A surface that mixes exposed hydrophobic side chains with charges of both signs poses a difficult chemical problem: a binder must cover the former without stranding the latter away from water. The largely helical site considered here, on a HEAT repeat domain-containing protein from Bacillota, presented such a surface to an antibody Fv.

Target sequence: MNDQKEIEKIKKLTEKKKTAPIIKMMGKADSDVLVVALDALGKIGDEDSFNMITHYLEHEDAKVRVAACKAALVIDTEYMKTRVRHQLMVETDPEAKKQMQEAMNSSKETRV

Starting Fv: VH: QVQLQESGPGLVKPSQTLSLTCSFSGFSLSTTAVAVGWIRQPSGKGLEWLAYIFEDGDAYYNPSLKSRLTISKDTSKNQVSLKITSVTAADTAVYFCARADLWAFSYWGQGTLVTVSS VL: DIQMTQSTSSLSASVGDRVTITCRASQRVFNIVAWYQQKPGKAVKLLIYYASSLQSGVPSRFSGSGSGTDYTLTISSLQQEDFATYFCQQYVYYPLTFGQGTKLEIK

Here is the predicted structure of the unmutated complex.
Amino acid sequence: MNDQKEIEKIKKLTEKKKTAPIIKMMGKADSDVLVVALDALGKIGDEDSFNMITHYLEHEDAKVRVAACKAALVIDTEYMKTRVRHQLMVETDPEAKKQMQEAMNSSKETRV
Amino acid sequence: QVQLQESGPGLVKPSQTLSLTCSFSGFSLSTTAVAVGWIRQPSGKGLEWLAYIFEDGDAYYNPSLKSRLTISKDTSKNQVSLKITSVTAADTAVYFCARADLWAFSYWGQGTLVTVSS
Amino acid sequence: DIQMTQSTSSLSASVGDRVTITCRASQRVFNIVAWYQQKPGKAVKLLIYYASSLQSGVPSRFSGSGSGTDYTLTISSLQQEDFATYFCQQYVYYPLTFGQGTKLEIK
């Protein structure tokens, strides 16, 4: 499966802040494409992006959960910080937990 | 069964420090990703969030009151405490303890009335 | 600070009525809105979270909706036990803020 075409399309949609097409692509995407899509939603940061990132925090694939946490921290709301804190507490995959903790630490250093 | 119960002095004189304790059961801060905090309601008025604290000790305060508030936890006793310094009649209210989680304030105590009066 | 405004402070209704209570945020709150029920002498009860999700143990006659800045709580067929004060709350930004309440009274 060639994910590069889907990734390129998501990048173009992100520049235009086209949230709805990205979300439609996520319904059939594999985990590698979902990671890119979640990054895109974090950068757009509109209401639909916010809600979709929240749903993906509990995804079955740990790689996708990490991407959702990173996207949540980019949006920079107190709720998203609290949501990531909760995800860190319940995360069972050790590598995912490590990456989520690293993302949280980095976000605190970019405050202000 | 998740339960929270407030304990407070009932009556406090102006300029003193108000101390409140929340004792909870059915969960622990160390084993769940929740915060425990305080909301107050003056008679005939709305609800005002004061503070809450997470398992790791991170505490968040209402900025309008932050200089007078201290929230602390004792995880081994399943308790969270709030102190309000330099109280006045404006601090007379029912004080609620509540658990905040992914679903807002999902469980509340019944509240305890604190009256500030000479 | 985000103001949560409930434009109606009290509302009279009869058992069986459909009741709608509204709440407006002073800025977008991303559907991170909760609704609470308060009765004298009782613990406050969470009804709705995420604008429209029903808390476990809450009767299905309660529902929430809204987006952006405008949110509603609906009771589809009012029961005797539903006469209470209802508060909305946003929990996306600090300080956490509540609406001033809407008291639902028997007509």

All structures and effects on binding were predicted by computation, and none was measured. Antibody residues carry the prefix H: or L: for the heavy or light chain and are numbered sequentially along each; target residues have no prefix. Each candidate was built on and compared with the baseline, the best design up to that point.

## Candidate 1: H:D56->N

H:D56->N gave a far better predicted binder and became the baseline. The starting Fv could not be placed reliably on the target, and the new asparagine in CDR-H2 made no consistent contact. Removing a negative charge may have helped, but the contacts did not explain the gain.

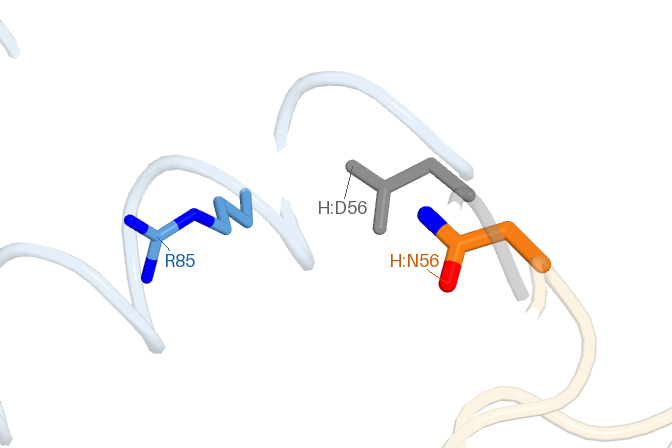
H:D56->N is shown with R85, with the old side chain in gray, the new one in orange and the target in blue. These views use one predicted model apiece and draw its polar contacts as dashes; the description keeps to bonds found in a majority of the models.

## Candidate 2: H:F54->Y, L:R28->E, L:F30->Y

Combining H:F54->Y in CDR-H2 with L:R28->E and L:F30->Y in CDR-L1 made binding far less likely, by the model. H:F54 had grazed T82, L:R28 had grazed G45 and D46, and L:F30 had rested against E47, F50 and T77. No reliable binding mode remained. Repulsion from D46 and E47, or poorly accommodated hydroxyls, could have contributed.

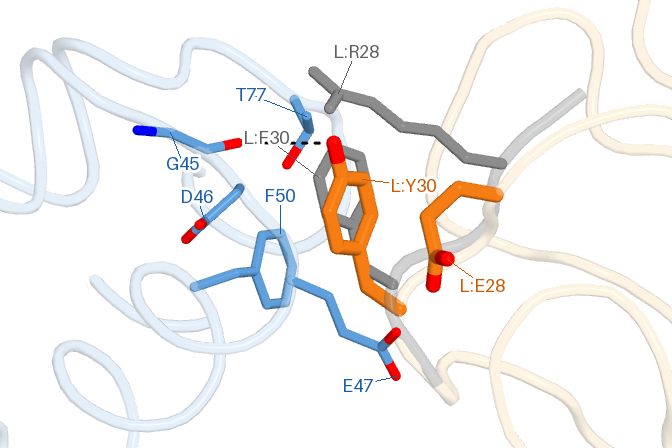
L:F30->Y and L:R28->E are shown with G45, D46, E47, F50 and T77.

## Candidate 3: L:I32->Y

With L:I32->Y, the Fv was expected to be a much weaker binder. This CDR-L1 isoleucine had fitted against F50 and Y79, whereas the mutant could not be placed with confidence. Tyrosine was probably too large for the space beside those rings.

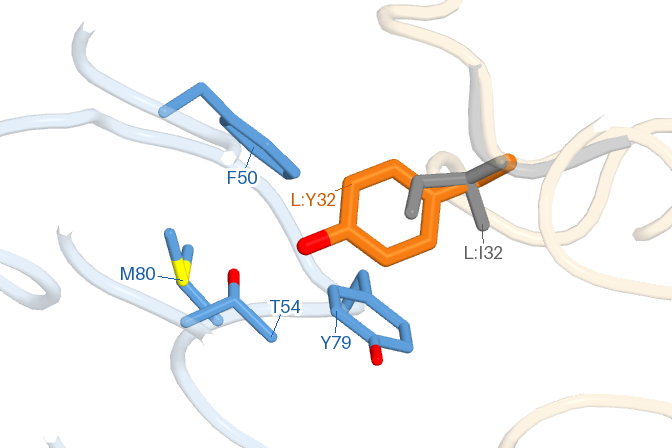
L:I32->Y is overlaid on the earlier pose, with F50, T54, Y79 and M80.

## Candidate 4: L:R28->T

L:R28->T produced a poorer predicted binder. Arginine's marginal contact with G45 and D46 gave way to one between threonine and E47. The Fv shifted, and L:V92 lost its backbone hydrogen bond to Y79. Positive charge near this acidic stretch may have helped orient the light chain.

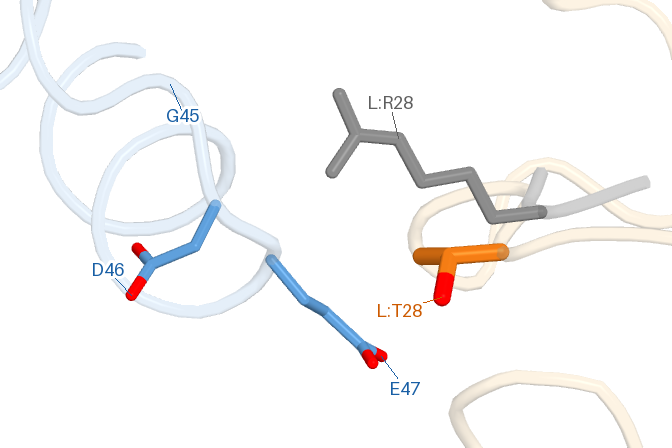
L:R28->T is shown with G45, D46 and E47.

## Candidate 5: L:R28->W

By the model, L:R28->W left the Fv less likely to bind. Tryptophan lay against E47, whereas arginine had only brushed G45 and D46. Added contact apparently could not replace a favorable charge.

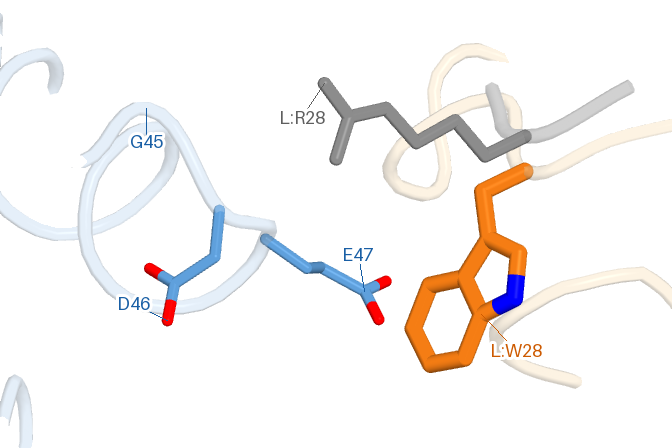
L:R28->W appears beside G45, D46 and E47.

## Candidate 6: H:E55->V, H:W103->A, L:V92->K

Together, H:E55->V, H:W103->A and L:V92->K gave a far poorer predicted binder, with no dependable placement. H:E55 in CDR-H2 had skimmed M89, and H:W103 in CDR-H3 had lacked a regular partner. L:V92 in CDR-L3 had met F50, T77 and Y79 while forming backbone hydrogen bonds with E78 and Y79. Burying lysine there was a plausible cause, though it was not isolated.

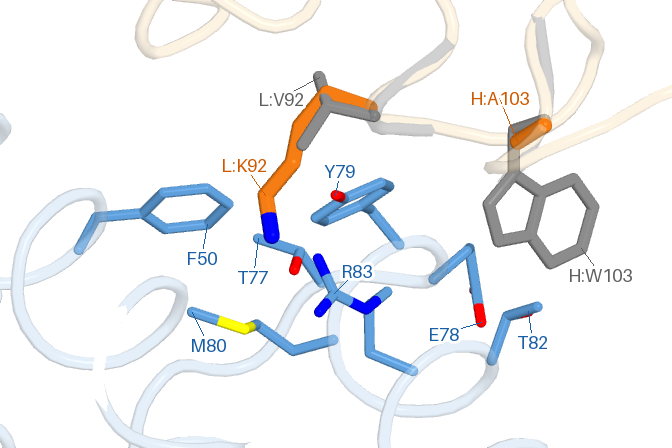
L:V92->K and H:W103->A are overlaid on the earlier pose, with target residues including F50, T77, E78 and Y79.

## Candidate 7: L:F30->L

A much weaker binder was expected from L:F30->L. Phenylalanine had packed against E47, F50 and T77; leucine scarcely reached the first two, and the Fv moved. This patch seemed to need the breadth of an aromatic ring.

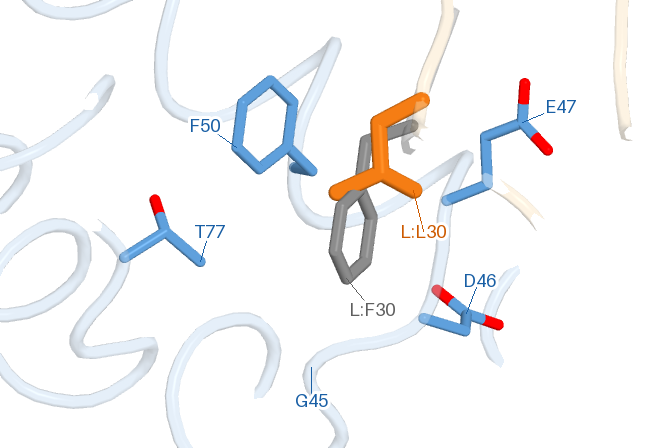
L:F30->L is shown with G45, D46, E47, F50 and T77.

## Candidate 8: L:Y91->W

L:Y91->W in CDR-L3 left the Fv about as likely to bind, by the model, and was not kept. Tyrosine had leaned on Y79, which tryptophan only grazed, so the larger ring offered no evident benefit.

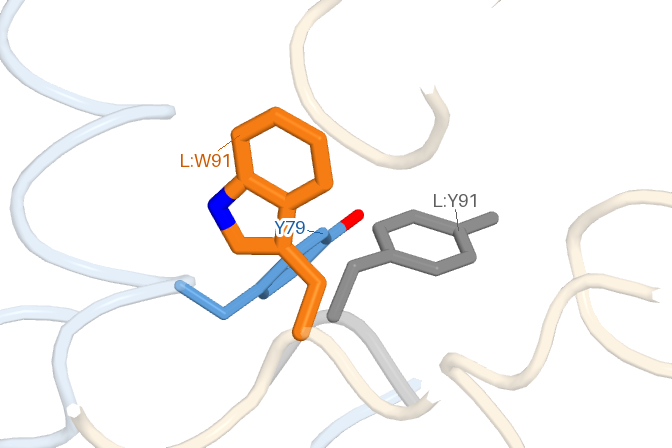
L:Y91->W appears beside Y79.

## Candidate 9: H:W103->L, L:F30->R, L:Y50->S

The candidate carrying H:W103->L, L:F30->R and L:Y50->S was a poorer predicted binder. In a shifted pose, H:L103 gained contact with E78 and T82. L:R30 kept F50 but exchanged E47 and T77 for a hydrogen bond to the G45 backbone. In CDR-L2, serine lost the packing and hydrogen bond that L:Y50 had made with Y79. The losses presumably outweighed the gains.

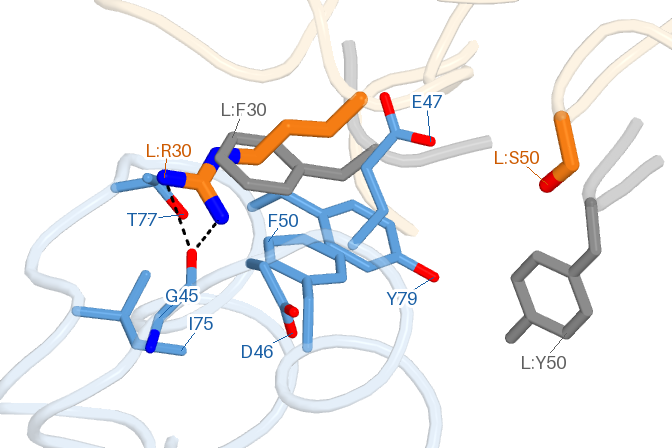
L:F30->R and L:Y50->S are shown with target residues including G45, E47, F50, T77 and Y79.

## Candidate 10: H:W103->P, L:F30->M, L:Y50->F

The model made binding far less likely with H:W103->P, L:F30->M and L:Y50->F. L:M30 retained E47 and F50 but lost T77, while L:F50 touched Y79 without the former hydrogen bond. Proline, like tryptophan, found no lasting partner, though it may have altered CDR-H3. These effects could not be separated.

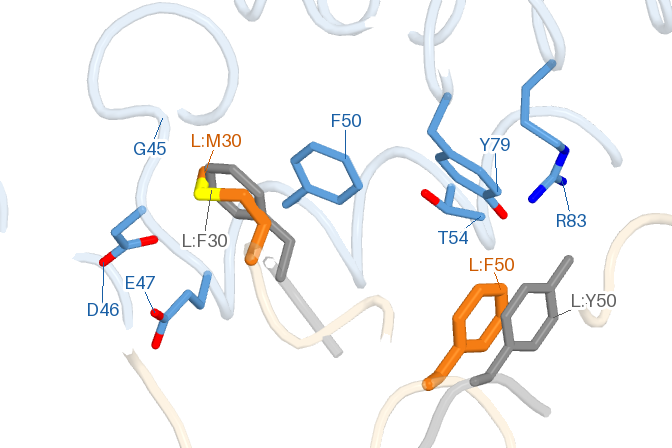
L:F30->M and L:Y50->F are shown with target residues including E47, F50 and Y79.

## Candidate 11: H:Y60->E

H:Y60->E was expected to give a stronger binder and joined H:D56->N in the baseline. The CDR-H2 tyrosine had hydrogen-bonded to R85, whereas glutamate touched it only lightly. Attraction between opposite charges, which does not require close packing, could account for the gain.

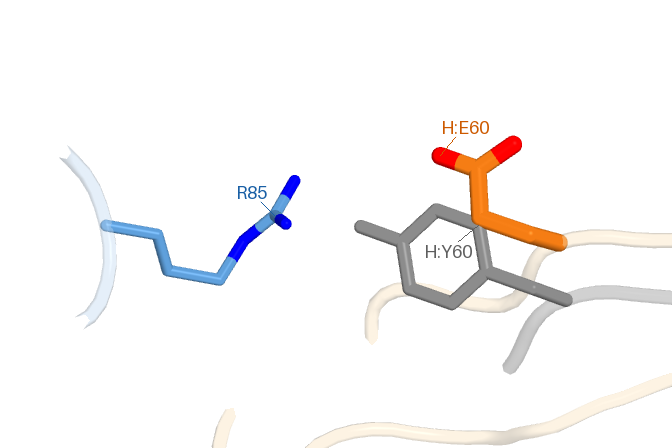
H:Y60->E appears beside R85.

## Candidate 12: H:S106->A, L:N31->F, L:I32->L

A far poorer predicted binder resulted from H:S106->A, L:N31->F and L:I32->L. The CDR-H3 position made no consistent contact in either form, and L:L32 still met F50 and Y79. Phenylalanine kept the contact of L:N31 with E47 but replaced its hydrogen bond to N51 with packing. Elsewhere, H:E55 no longer packed against M89, nor L:V92 against Y79, suggesting a wider disturbance of fit.

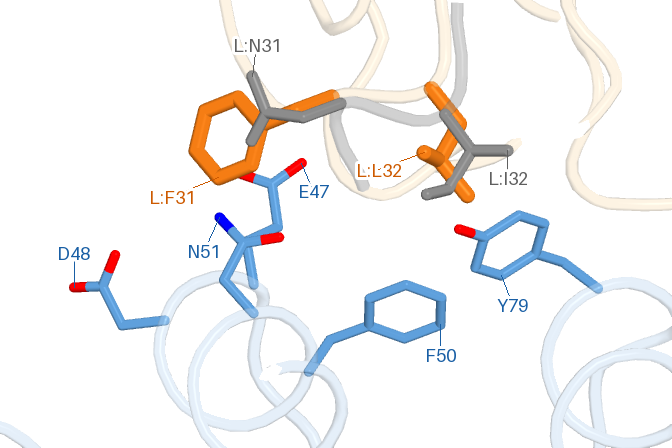
L:N31->F and L:I32->L are shown with E47, D48, F50, N51 and Y79.

## Candidate 13: H:W103->G

H:W103->G yielded a comparable predicted binder and was not retained. Neither residue engaged the target consistently. H:L102 gained contact with T82 as L:N31 lost E47, and the large indole appeared dispensable.

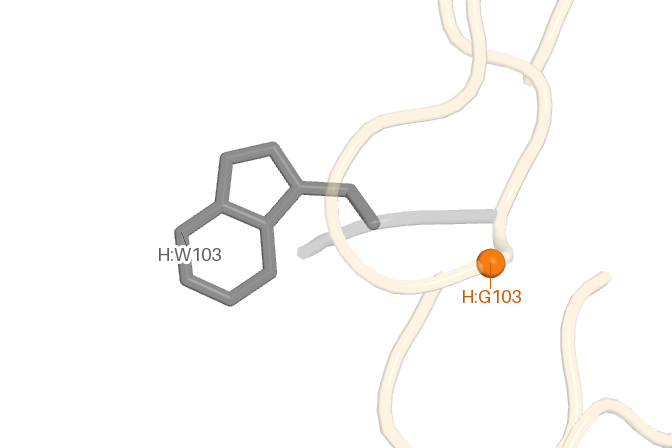
H:W103->G is shown with the old binder overlaid on the new pose and no target residue near enough to draw.

## Candidate 14: L:V92->L

After L:V92->L, the Fv was expected to be a weaker binder. Leucine preserved both backbone hydrogen bonds and the contacts with F50 and T77, but stopped packing against Y79. H:F54 also lost T82, H:E55 lost M89 and L:N31 lost E47, although H:L102 gained T82. The longer side chain may have changed how both chains sat.

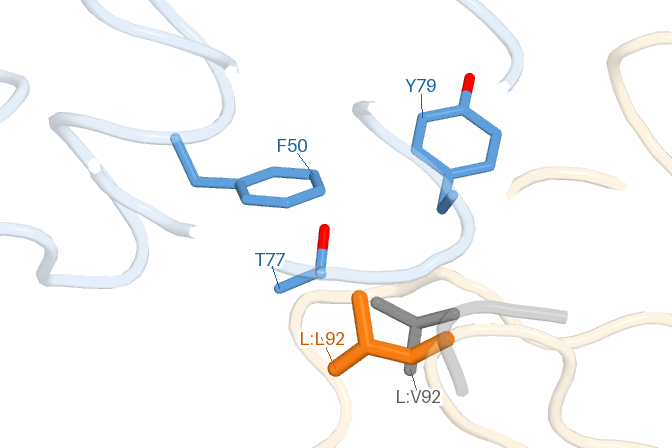
L:V92->L is shown with F50, T77 and Y79.

## Candidate 15: L:R28->H

L:R28->H made the Fv less likely to bind, by the model. In this baseline, arginine hydrogen-bonded to the G45 backbone. Histidine held no regular contact, although H:L102 gained T82. As with threonine and tryptophan, the result suggested a preference for a long, positive side chain.

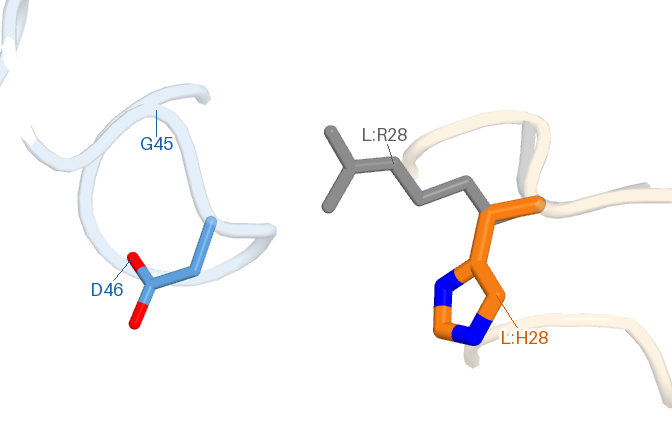
L:R28->H appears beside G45 and D46.

## Candidate 16: H:E55->Y, L:V92->L, L:Y94->A

H:E55->Y, L:V92->L and L:Y94->A together made a better predicted binder, and all were kept. H:Y55 retained M89 and added packing against R85 and a hydrogen bond to its backbone. In CDR-L3, L:A94 still touched E78, while L:L92 kept its backbone bonds but again lost packing against Y79. H:Y52 gained packing and a hydrogen bond with E78, and H:D58 reached R85, whereas L:N31 and L:G68 lost their contacts with E47. Since leucine alone had been unfavorable, the other mutations probably compensated, in unknown shares.

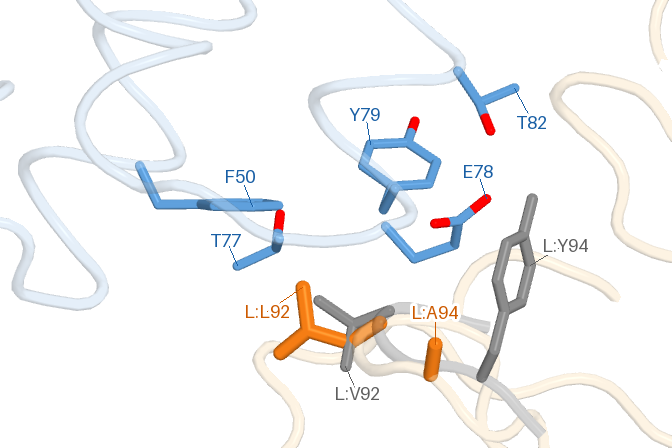
L:V92->L and L:Y94->A are shown with F50, T77, E78, Y79 and T82.

## Preferences of the site

Candidate 16 was the best design overall and a far better predicted binder than the start. It carried H:E55->Y, H:D56->N, H:Y60->E, L:V92->L and L:Y94->A, and its interface was modelled with confidence.

Final Fv: VH: QVQLQESGPGLVKPSQTLSLTCSFSGFSLSTTAVAVGWIRQPSGKGLEWLAYIFYNGDAEYNPSLKSRLTISKDTSKNQVSLKITSVTAADTAVYFCARADLWAFSYWGQGTLVTVSS VL: DIQMTQSTSSLSASVGDRVTITCRASQRVFNIVAWYQQKPGKAVKLLIYYASSLQSGVPSRFSGSGSGTDYTLTISSLQQEDFATYFCQQYLYAPLTFGQGTKLEIK

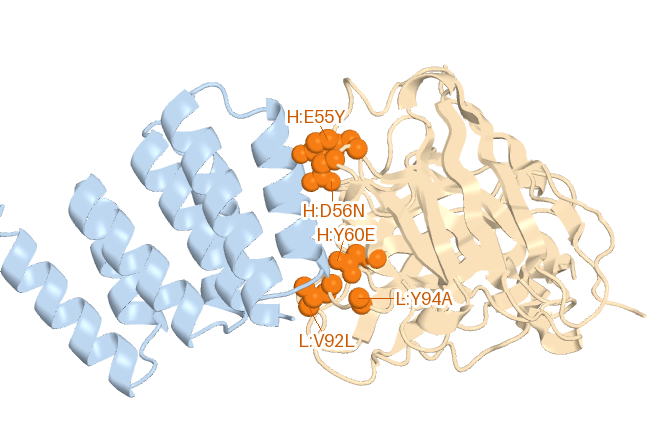
The final complex is shown with the target in pale blue, the binder in pale orange and side chains that differ from the start as orange spheres.

In the light chain, the predictions favored closely fitted hydrophobic cover for F50, T77 and Y79: a phenyl ring at L:F30, a compact branched side chain at L:I32, and an aromatic ring at L:Y91. Valine suited L:92, whose backbone bonded to E78 and Y79, with leucine succeeding only in combination. L:R28 supplied positive charge and ultimately formed a salt bridge with E47.

In the heavy chain, they favored neutral H:N56 and acidic H:E60, which paired with K81 and R85 despite lying near E78. H:D58 formed salt bridges with R85 and K108, the rings of H:F54 and H:Y55 covered T82, R85 and M89, and H:A33 and H:L102 added nonpolar contact around H86.

The predictions argued against removing the charge of L:R28, replacing the ring of L:F30 or placing a bulky ring at L:I32. Less certainly, because these mutations came in groups, they also disfavored lysine at L:92 and the loss of hydrogen-bonding groups at L:N31 and L:Y50.